Side-chain changes in a minibinder against hypoxanthine phosphoribosyltransferase

The starting design is a 74-residue minibinder that lays two helices across a loop-rich surface of a bacterial hypoxanthine phosphoribosyltransferase, an enzyme of purine salvage. All structures and outcomes described here are computed, and none has been confirmed by experiment.

Target sequence: MAGYQLSERISPDQLSKCVDHLAERINRDYKGKNLVLIGILKGAFIFMADLARRLDLPVKLDFVRLASYGDKTQTCGNVRITKDVELPLQGSHVLVVEDIVDSGVTLKWLLDHVSKLCPESVKVCALLDKLERREVEVPIDYVGMTVANAFLVGYGLDFSENHRNLPAIYEVVFDTTVSG

Starting design: SPKYTAEELREMMAIVREMLEDNSARLENAQAEAARRDTRPVQRRIEYYQEQIRILSAFLANLAQQLAEVLRNQ

Modelled complex:
């Protein structure tokens, strides 16, 4: 017994169509602009790769890696950067690429951080939006899908670093039985 | 024979404990928000975090049972 099961929630075809639609909008909106995508590691890397390969305009790519509550650092709830933006952002239009937004706390922090680097604009593309989990208002300019509350894995999303490579997105259904 | 090693079970349990801590902190924040301004969205978040804490606590207990079995067979 694995201790949990995976139930498919978003098929590979649904994901592909979703990314196509997002790319179409981004291609239109950023035509003629200096675009930099900033992906949030590790969860967003697959989504960002698929998105970037659909863009029909010059684009530069960069990444950030953030540590938050529950990531082996102190449990103070503060966001820490373990890998920051390396490209100069002044004069560029920045699109932050996130796999999933729930509370909005980390995204809000990152948007404030990126703004200090003086880009021409900062906008957000999120594949999944857990709107019901929102605690902090943040603008999300491009939303792939709004999803119900569920623990999700696949397409870059993980549980204990597992399942990131699955081509679909699954809900994790935890085994709650206890002998006893 | 057990599906996971003791090391794998300990790693998984550590992750679940972190998830419990996160959900507990979010619950506390939502309860504080409700004390200031109680709204239906805030109440739904409270209910969700409480349910997640119940589920994750039960899963943690399940993992602990698996770990005990593995250690008994060493």
């Amino acid at each position: 017994m694995a201790g949990y099961q995976l139930s498919e929630r978003i098929s590979p075809d649904q994901l592909s169509k979703c990314v196509d639609h997002l790319a179409e909008r981004i291609n239109r909106d950023y035509k003629g602009k200096n675009l930099v995508l900033i992906g949030i590691l590790k969860g967003a890397f697959i989504f960002m790769a698929d998105l970037a390969r659909r863009l029909d305009l010059p684009v530069k790519l960069d990444f950030v890696r953030l540590a938050s509550y529950g990531d082996k650092t102190q449990t103070c709830g503060n966001v820490r950067i373990t890998k920051d933006v390396e490209l100069p952002l002044q004069g560029s239009h920045v699109l932050v690429v996130e796999d999933i937004v729930d509370s909005g706390v980390t995204l809000k922090w990152l948007l404030d951080h990126v703004s200090k680097l003086c880009p021409e604009s900062v906008k957000v593309c999120a594949l999944l939006d857990k709107l019901e989990r929102r605690e902090v208002e943040v603008p999300i300019d491009y939303v792939g899908m709004t999803v119900a509350n569920a623990f999700l894995v696949g397409y870059g999303l993980d549980f204990s670093e597992n399942h990131r490579n699955l081509p679909a997105i699954y809900e994790v259904v935890f085994d709650t039985t206890v002998s006893g | 024979s057990p599906k996971y090693t003791a090391e794998e079970l300990r790693e998984m349990m550590a992750i679940v404990r972190e998830m419990l801590e996160d959900n507990s902190a979010r619950l506390e924040n939502a309860q504080a928000e409700a004390a200031r301004r109680d709204t239906r969205p805030v109440q739904r978040r409270i209910e969700y975090y409480q349910e997640q804490i119940r589920i994750l606590s039960a899963f943690l207990a399940n993992l602990a049972q698996q770990l005990a079995e593995v250690l008994r067979n060493q």

On the binder's first helix, Met12, Ile15 and Met19 cover a patch formed by the target's Phe151, Phe159 and Ser160, while Arg26 pairs with target Asp102. On the second helix, Arg45, Tyr48 and Tyr49 gather around target Arg133. Further along, the binder's Ile55, Leu56 and Phe59 meet target Phe174, and the end of the helix follows the target's C-terminal tail. Each trial mutates the working design, meaning the best binder so far, and is compared with it.

The first trial makes Ile55→Gln, replacing a side chain that rests against the target's Phe174 and Thr176. The mutation is disfavored by the calculation. The variant cannot be placed reliably on the target, so its contacts are unknown, but a polar amide is probably a poor substitute for branched hydrocarbon beside an aromatic ring. Ile55 stays.

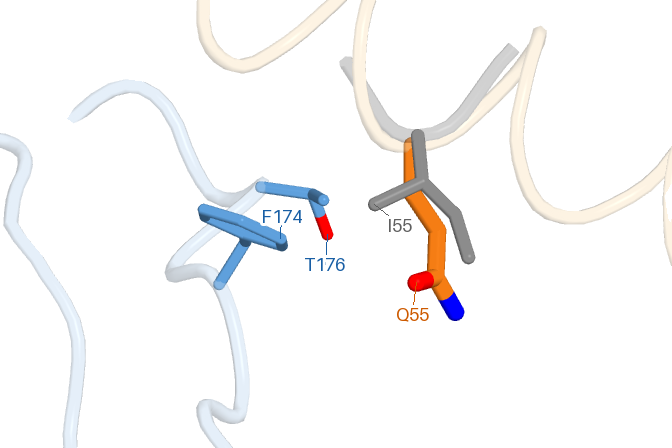
Ile55→Gln near target Phe174 and Thr176, with the old side chain in gray, the new one in orange and the target's residues in blue. Only one of the repeated predictions is pictured each time, with dashes for its possible hydrogen bonds; some don't hold up in repeat predictions, and the text doesn't count them.

Trial 2 makes Asn62→Glu, where the asparagine hydrogen-bonds to the backbone of target Thr177. Predicted affinity decreases, and the mutation is dropped. No dependable model of the complex emerges. One plausible cause is that glutamate brings a negative charge close to the target's Asp175.

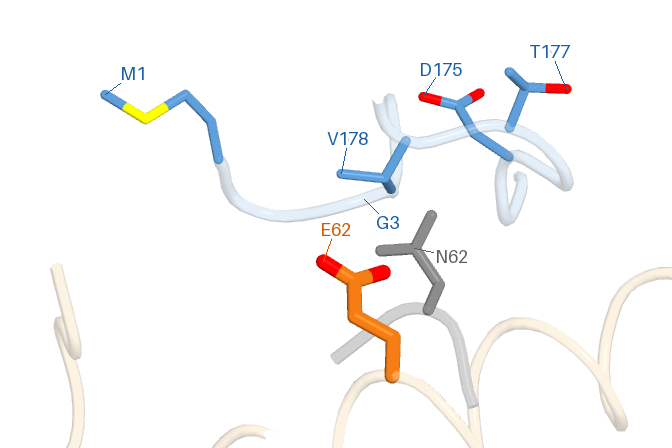
Asn62→Glu with target Met1, Gly3, Asp175, Thr177 and Val178.

In trial 3, Arg45→His alters a residue that lies along the target's Arg133 and Glu135. The variant is a much poorer predicted binder, with an uncertain position on the target. Histidine is shorter and mostly neutral, so it may lack both the reach and the charge that suit the neighborhood of target Glu135. Arg45 is retained.

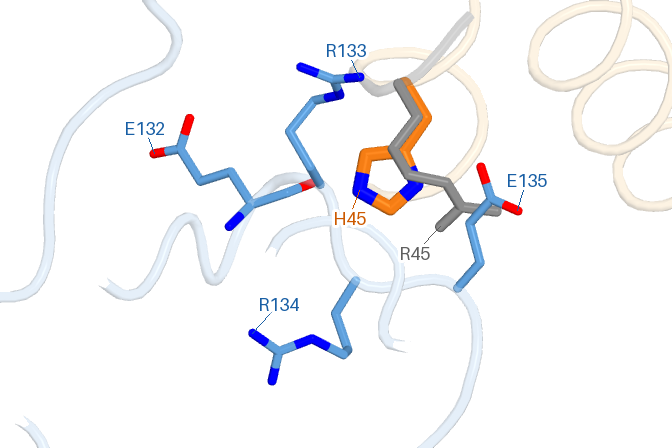
Arg45→His, laid onto the earlier design's pose, beside target Glu132, Arg133, Arg134 and Glu135.

Trial 4 combines Ala58→Glu and Asn62→Gly. The alanine touches target Thr176, and the asparagine bonds to the backbone of target Thr177. The predicted effect is about neutral, and the working design stands. Glu58 still touches Thr176, while Gly62 only grazes target Ala2. The binder shifts, gaining a backbone hydrogen bond between its Glu8 and target Ser160 but losing the Arg26 salt bridge. Gains and losses may be cancelling.

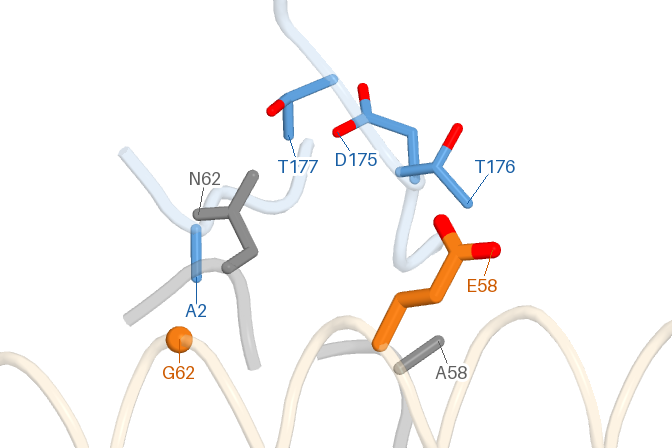
Ala58→Glu and Asn62→Gly with target Ala2, Asp175, Thr176 and Thr177.

Trial 5 makes Asp22→Ala on the first helix, at a residue with no lasting contact with the target. The predicted effect is negative, so Asp22 stays. The variant has no trustworthy pose, and the contacts do not explain the loss. A residue can evidently matter without touching the target.

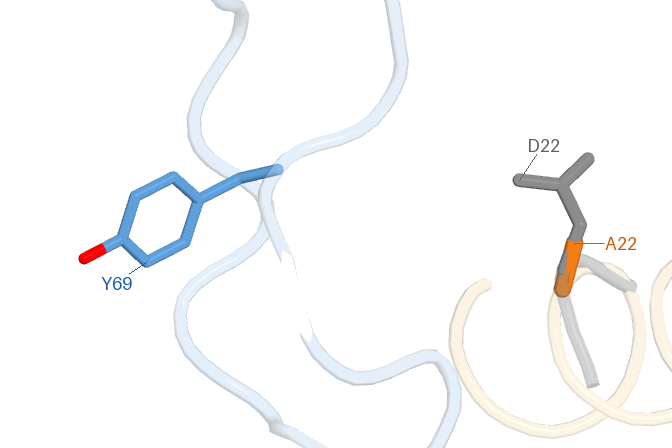
Asp22→Ala with target Tyr69.

Trial 6 returns to the isoleucine lying against target Phe174 and Thr176, this time with Ile55→Asn. The result is a poorer predicted binder, which is set aside. Its placement is again unresolved. Since a longer and a shorter amide both fare worse, the likely requirement here is nonpolar surface.

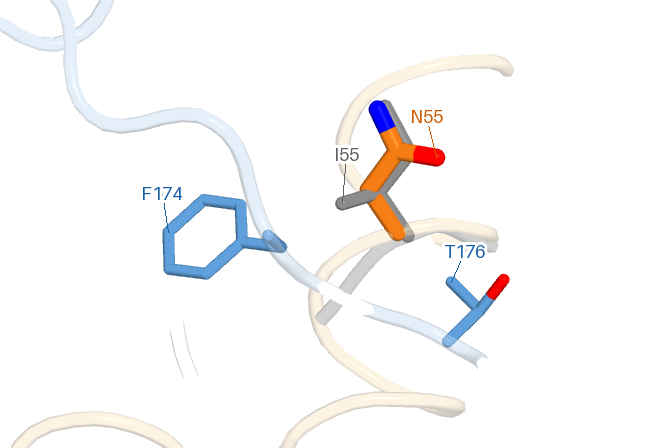
Ile55→Asn beside target Phe174 and Thr176.

In trial 7, Asn29→Arg changes a first-helix residue that makes no consistent contact with the target. Predicted affinity increases greatly, and the variant becomes the working design. Arg29 forms a salt bridge with target Glu135 and a hydrogen bond to the backbone of target Lys72. The long, positive side chain probably spans a gap that asparagine cannot. Elsewhere, the binder's Tyr4 and Met12 gain contacts with the target's N-terminus.

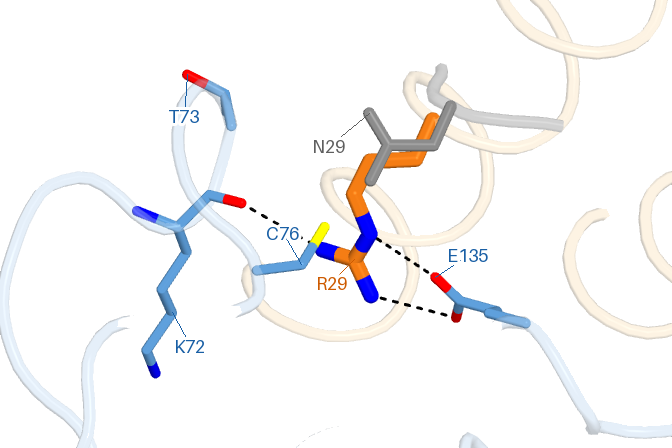
Asn29→Arg with target Lys72, Thr73, Cys76 and Glu135.

Trial 8 pairs Tyr49→Trp with Gln65→Asn. The tyrosine leans on target Arg133, while the glutamine touches target Val178 and Ser179 and bonds to the latter's backbone. The calculation strongly disfavors the pair, and neither is kept. Trp49 touches target Arg133 and Asn149, Asn65 loses hold of the tail, and the binder shifts, bringing its Asp22 near both Arg133 and the like-charged Glu135 of the target. The bulkier ring, the shorter amide or both could be responsible.

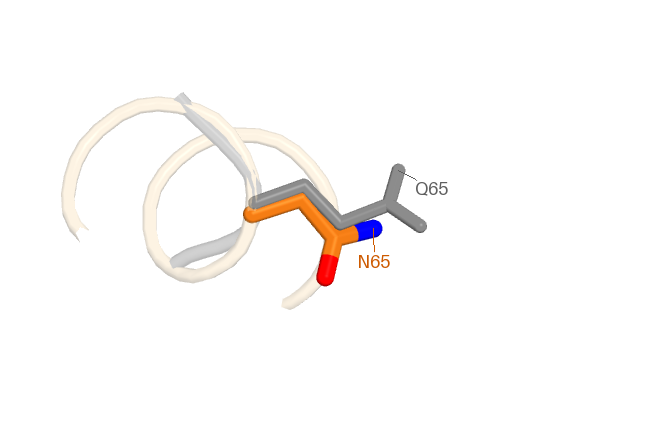
Gln65→Asn, with the old binder laid onto the new pose and no target residue close enough to draw.

Trial 9 reverses a charge with Arg26→Glu. The arginine forms a salt bridge with target Asp102 but also sits near the positive target Arg133. Predicted affinity decreases sharply, and Arg26 remains. There is no reliable pose to inspect, but the result suggests that complementing Asp102 matters more than relieving repulsion from Arg133.

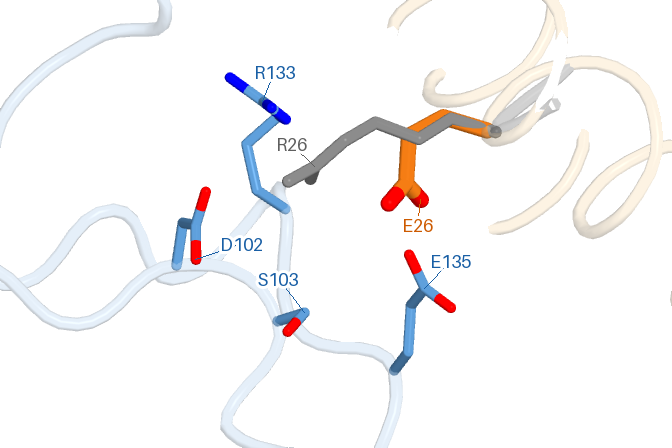
Arg26→Glu, laid onto the earlier design's pose, with target Asp102, Ser103, Arg133 and Glu135.

Trial 10 makes Tyr4→Gln and Gln65→Ile. The binder's Tyr4, in its opening loop, touches target Ala2 and bonds to the backbone of target Gly3, and Gln65 lies along target Val178 and Ser179. Predicted affinity is essentially unchanged, so the pair is not adopted. Gln4 has no stable partner and Ile65 just brushes Val178, while the binder's Asn62 moves its hydrogen bond from target Thr177 to the Asp175 backbone. These peripheral contacts appear replaceable.

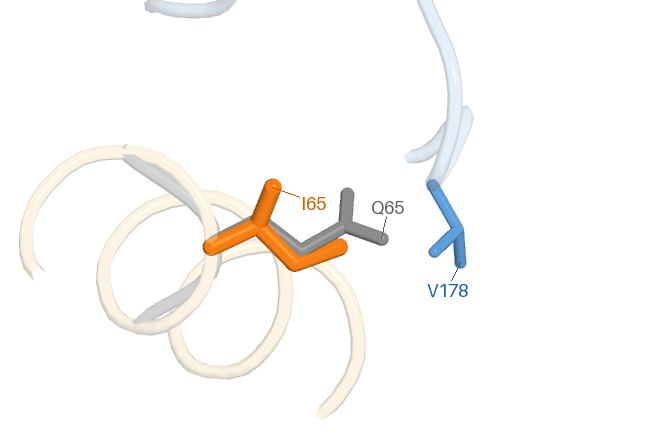
Gln65→Ile near target Val178, with the old binder laid onto the new pose.

In trial 11, Tyr48→Ile replaces a ring that sits against the target's Arg133 and Asn149. The mutation is favored by the calculation and joins the working design. Ile48 contacts target Glu132 and Asn149, and the binder's nearby Arg45 settles against target Glu135. A compact, branched side chain may fit this spot more easily and let its neighbors approach.

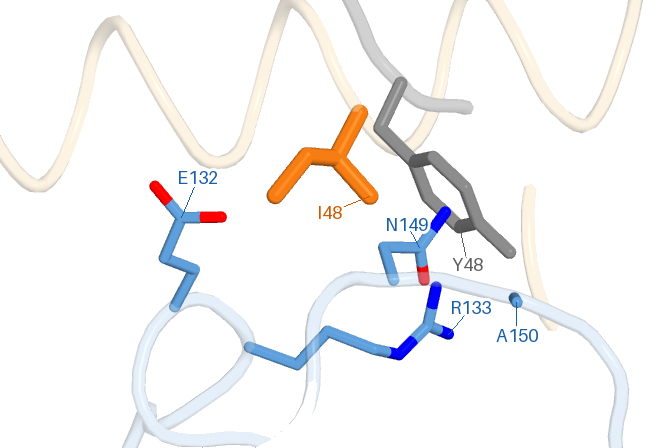
Tyr48→Ile with target Glu132, Arg133, Asn149 and Ala150.

Trial 12 makes Ile15→Thr, where the isoleucine touches the target's Phe159 and Ser160. The predicted effect is positive, and the mutation is carried forward. Thr15 keeps both contacts and adds a hydrogen bond to Ser160, while the binder's Val16 now reaches Phe159. Threonine probably suits this mixed surface because it offers a methyl group for packing and a hydroxyl for the serine.

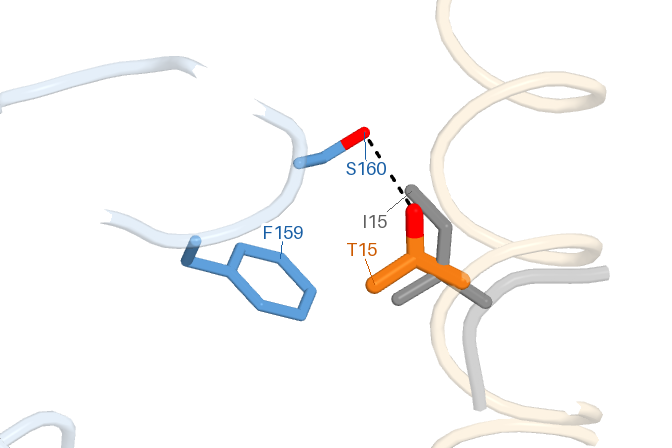
Ile15→Thr beside target Phe159 and Ser160.

Trial 13, Ala58→Gly, removes the methyl group that meets target Thr176. The calculation finds little difference, and Ala58 stays. Gly58 makes only glancing contact with the target's tail, and the binder's Asn23 gains a hydrogen bond to target Arg133. The methyl group seems to contribute little.

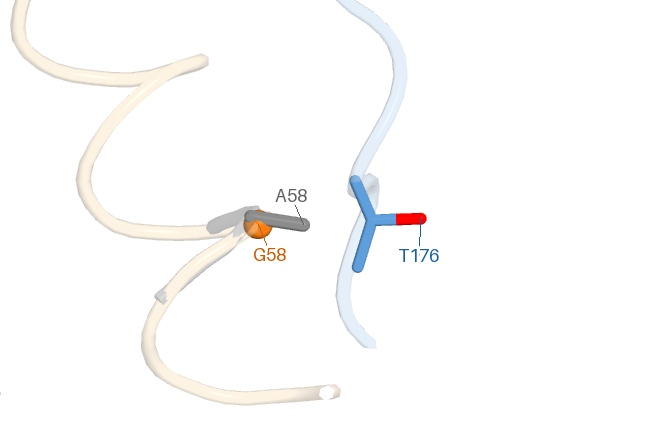
Ala58→Gly beside target Thr176.

Trial 14 combines Gln52→Asn and Asn62→Ile. The glutamine scarcely reaches target Arg133 and Asn149, while Asn62 touches target Asp175 and bonds to the Thr177 backbone. This variant is a better predicted binder, and both mutations enter the working design. Asn52 hydrogen-bonds to target Asn149 and rests on Phe151. Ile62 nestles among the target's Ala2, Asp175, Thr176 and Thr177. Closer packing at either site could explain the gain, and the trial cannot divide the credit.

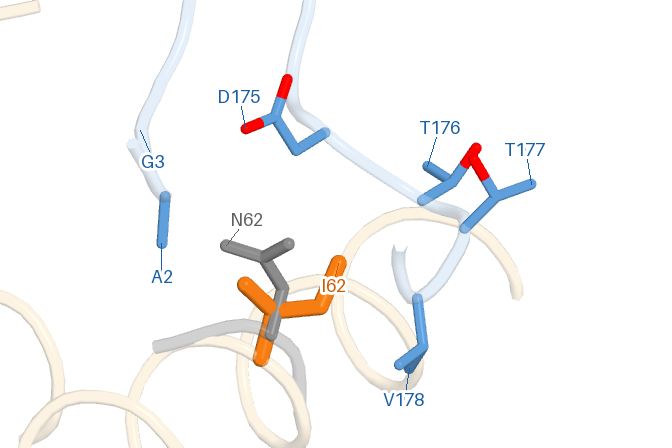
Asn62→Ile with target Ala2, Gly3, Asp175, Thr176, Thr177 and Val178.

Trial 15 makes Ile48→His and Ile62→Glu. The first isoleucine now touches target Glu132, Arg133 and Asn149, and the second lies between target Ala2 and the tail. The predicted effect is strongly negative, so both isoleucines stay. His48 hydrogen-bonds to Glu132 and keeps its other neighbors, whereas Glu62 loses the tail packing and sits near the negative target Asp175. Repulsion there would agree with trial 2, although the histidine may share the blame.

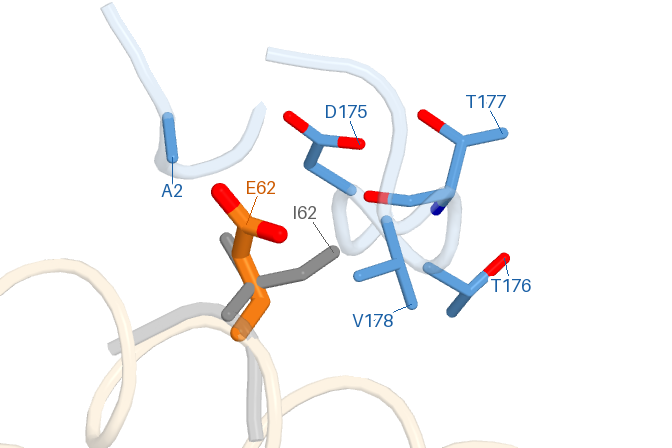
Ile62→Glu with target Ala2, Asp175, Thr176, Thr177 and Val178.

In trial 16, Asn52→Glu changes the residue that bonds to target Asn149 and touches target Phe151. Predicted affinity holds about level, and Asn52 is retained. Glu52 preserves both interactions and adds a salt bridge with target Arg133, while the binder's Ile48 loses touch with that arginine. The new ion pair may only just repay this loss and the cost of drawing a charge out of water.

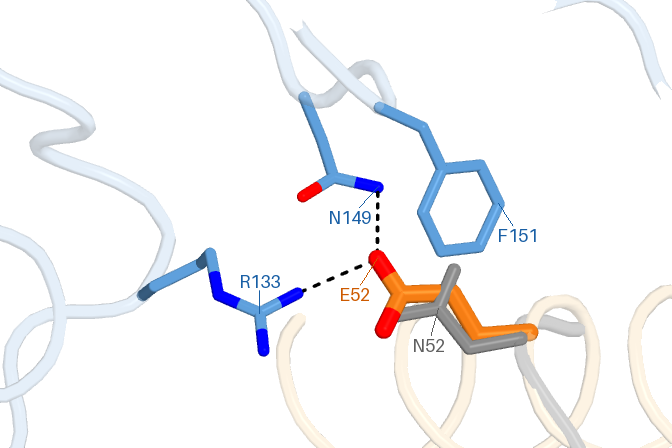
Asn52→Glu with target Arg133, Asn149 and Phe151.

Trial 17 makes Glu7→Gln early in the first helix, where the glutamate has no regular partner on the target. The predicted effect is neutral, and the working design is unchanged. Gln7 finds no partner either, so the charge here probably matters little to the interface.

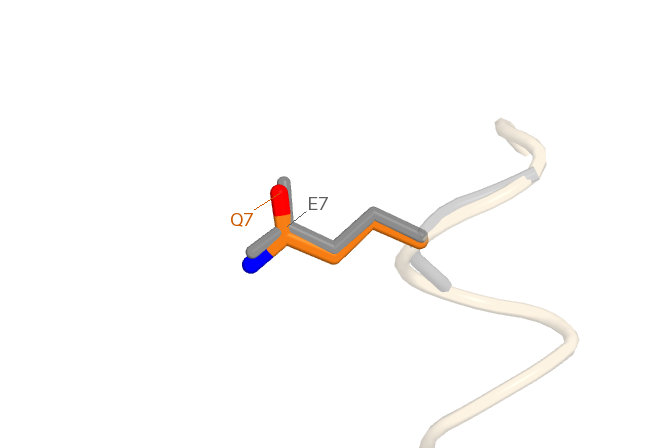
Glu7→Gln, with no target residue near enough to draw.

Trial 18 pairs Val16→Ala with Leu56→Lys. The valine touches target Phe159, and the leucine lies against target Phe151 and Phe174. The variant is a far poorer predicted binder and is discarded. Ala16 falls short of the target, Lys56 keeps only Phe174, and the binder's Asn52 and Ile55 also lose contact with Phe151. Trimming one nonpolar side chain and charging another likely loosens the cover over the aromatic patch, though neither mutation is tested alone.

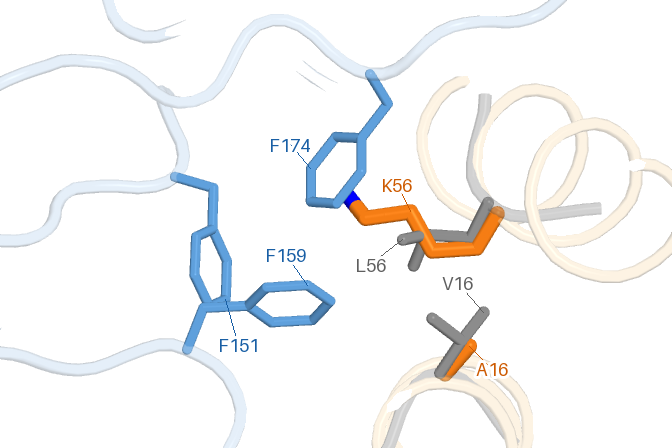
Leu56→Lys and Val16→Ala with target Phe151, Phe159 and Phe174.

The best design overall is the one from trial 14, carrying Ile15→Thr, Asn29→Arg, Tyr48→Ile, Gln52→Asn and Asn62→Ile. It is a far better predicted binder than the start, and its interface is modelled with confidence.

Final design: SPKYTAEELREMMATVREMLEDNSARLERAQAEAARRDTRPVQRRIEIYQENIRILSAFLAILAQQLAEVLRNQ

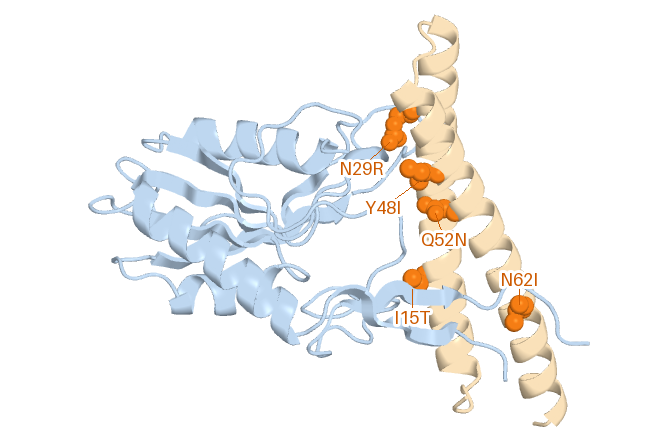
The whole final complex, with the target in pale blue, the binder in pale orange and the side chains that differ from the start as orange spheres.

The predictions favor a binder that covers the target's Phe151, Phe159 and Phe174 with nonpolar side chains, here Met12, Val16, Met19, Ile55, Leu56 and Phe59. At the rim of that patch, they favor side chains that both pack and hydrogen-bond, such as Thr15 beside target Ser160. Position 52 does this with target Asn149 about equally well as asparagine or glutamate. The target's acidic residues call for long, positive partners: Arg26 for Asp102, and Arg29 and Arg45 around Glu135. Isoleucine is preferred to tyrosine at binder position 48, and Ile62 against the target's tail is favored in combination with Asn52.

The changes to avoid, by the same predictions, are polar amides at binder position 55, glutamate at 26 or 62, histidine at 45, and alanine at 22 despite the lack of direct contact there. Trp49 with Asn65, His48 with Glu62, and Ala16 with Lys56 are strongly disfavored as pairs. Binder positions 4, 7 and 58 appear more forgiving of the substitutions tried.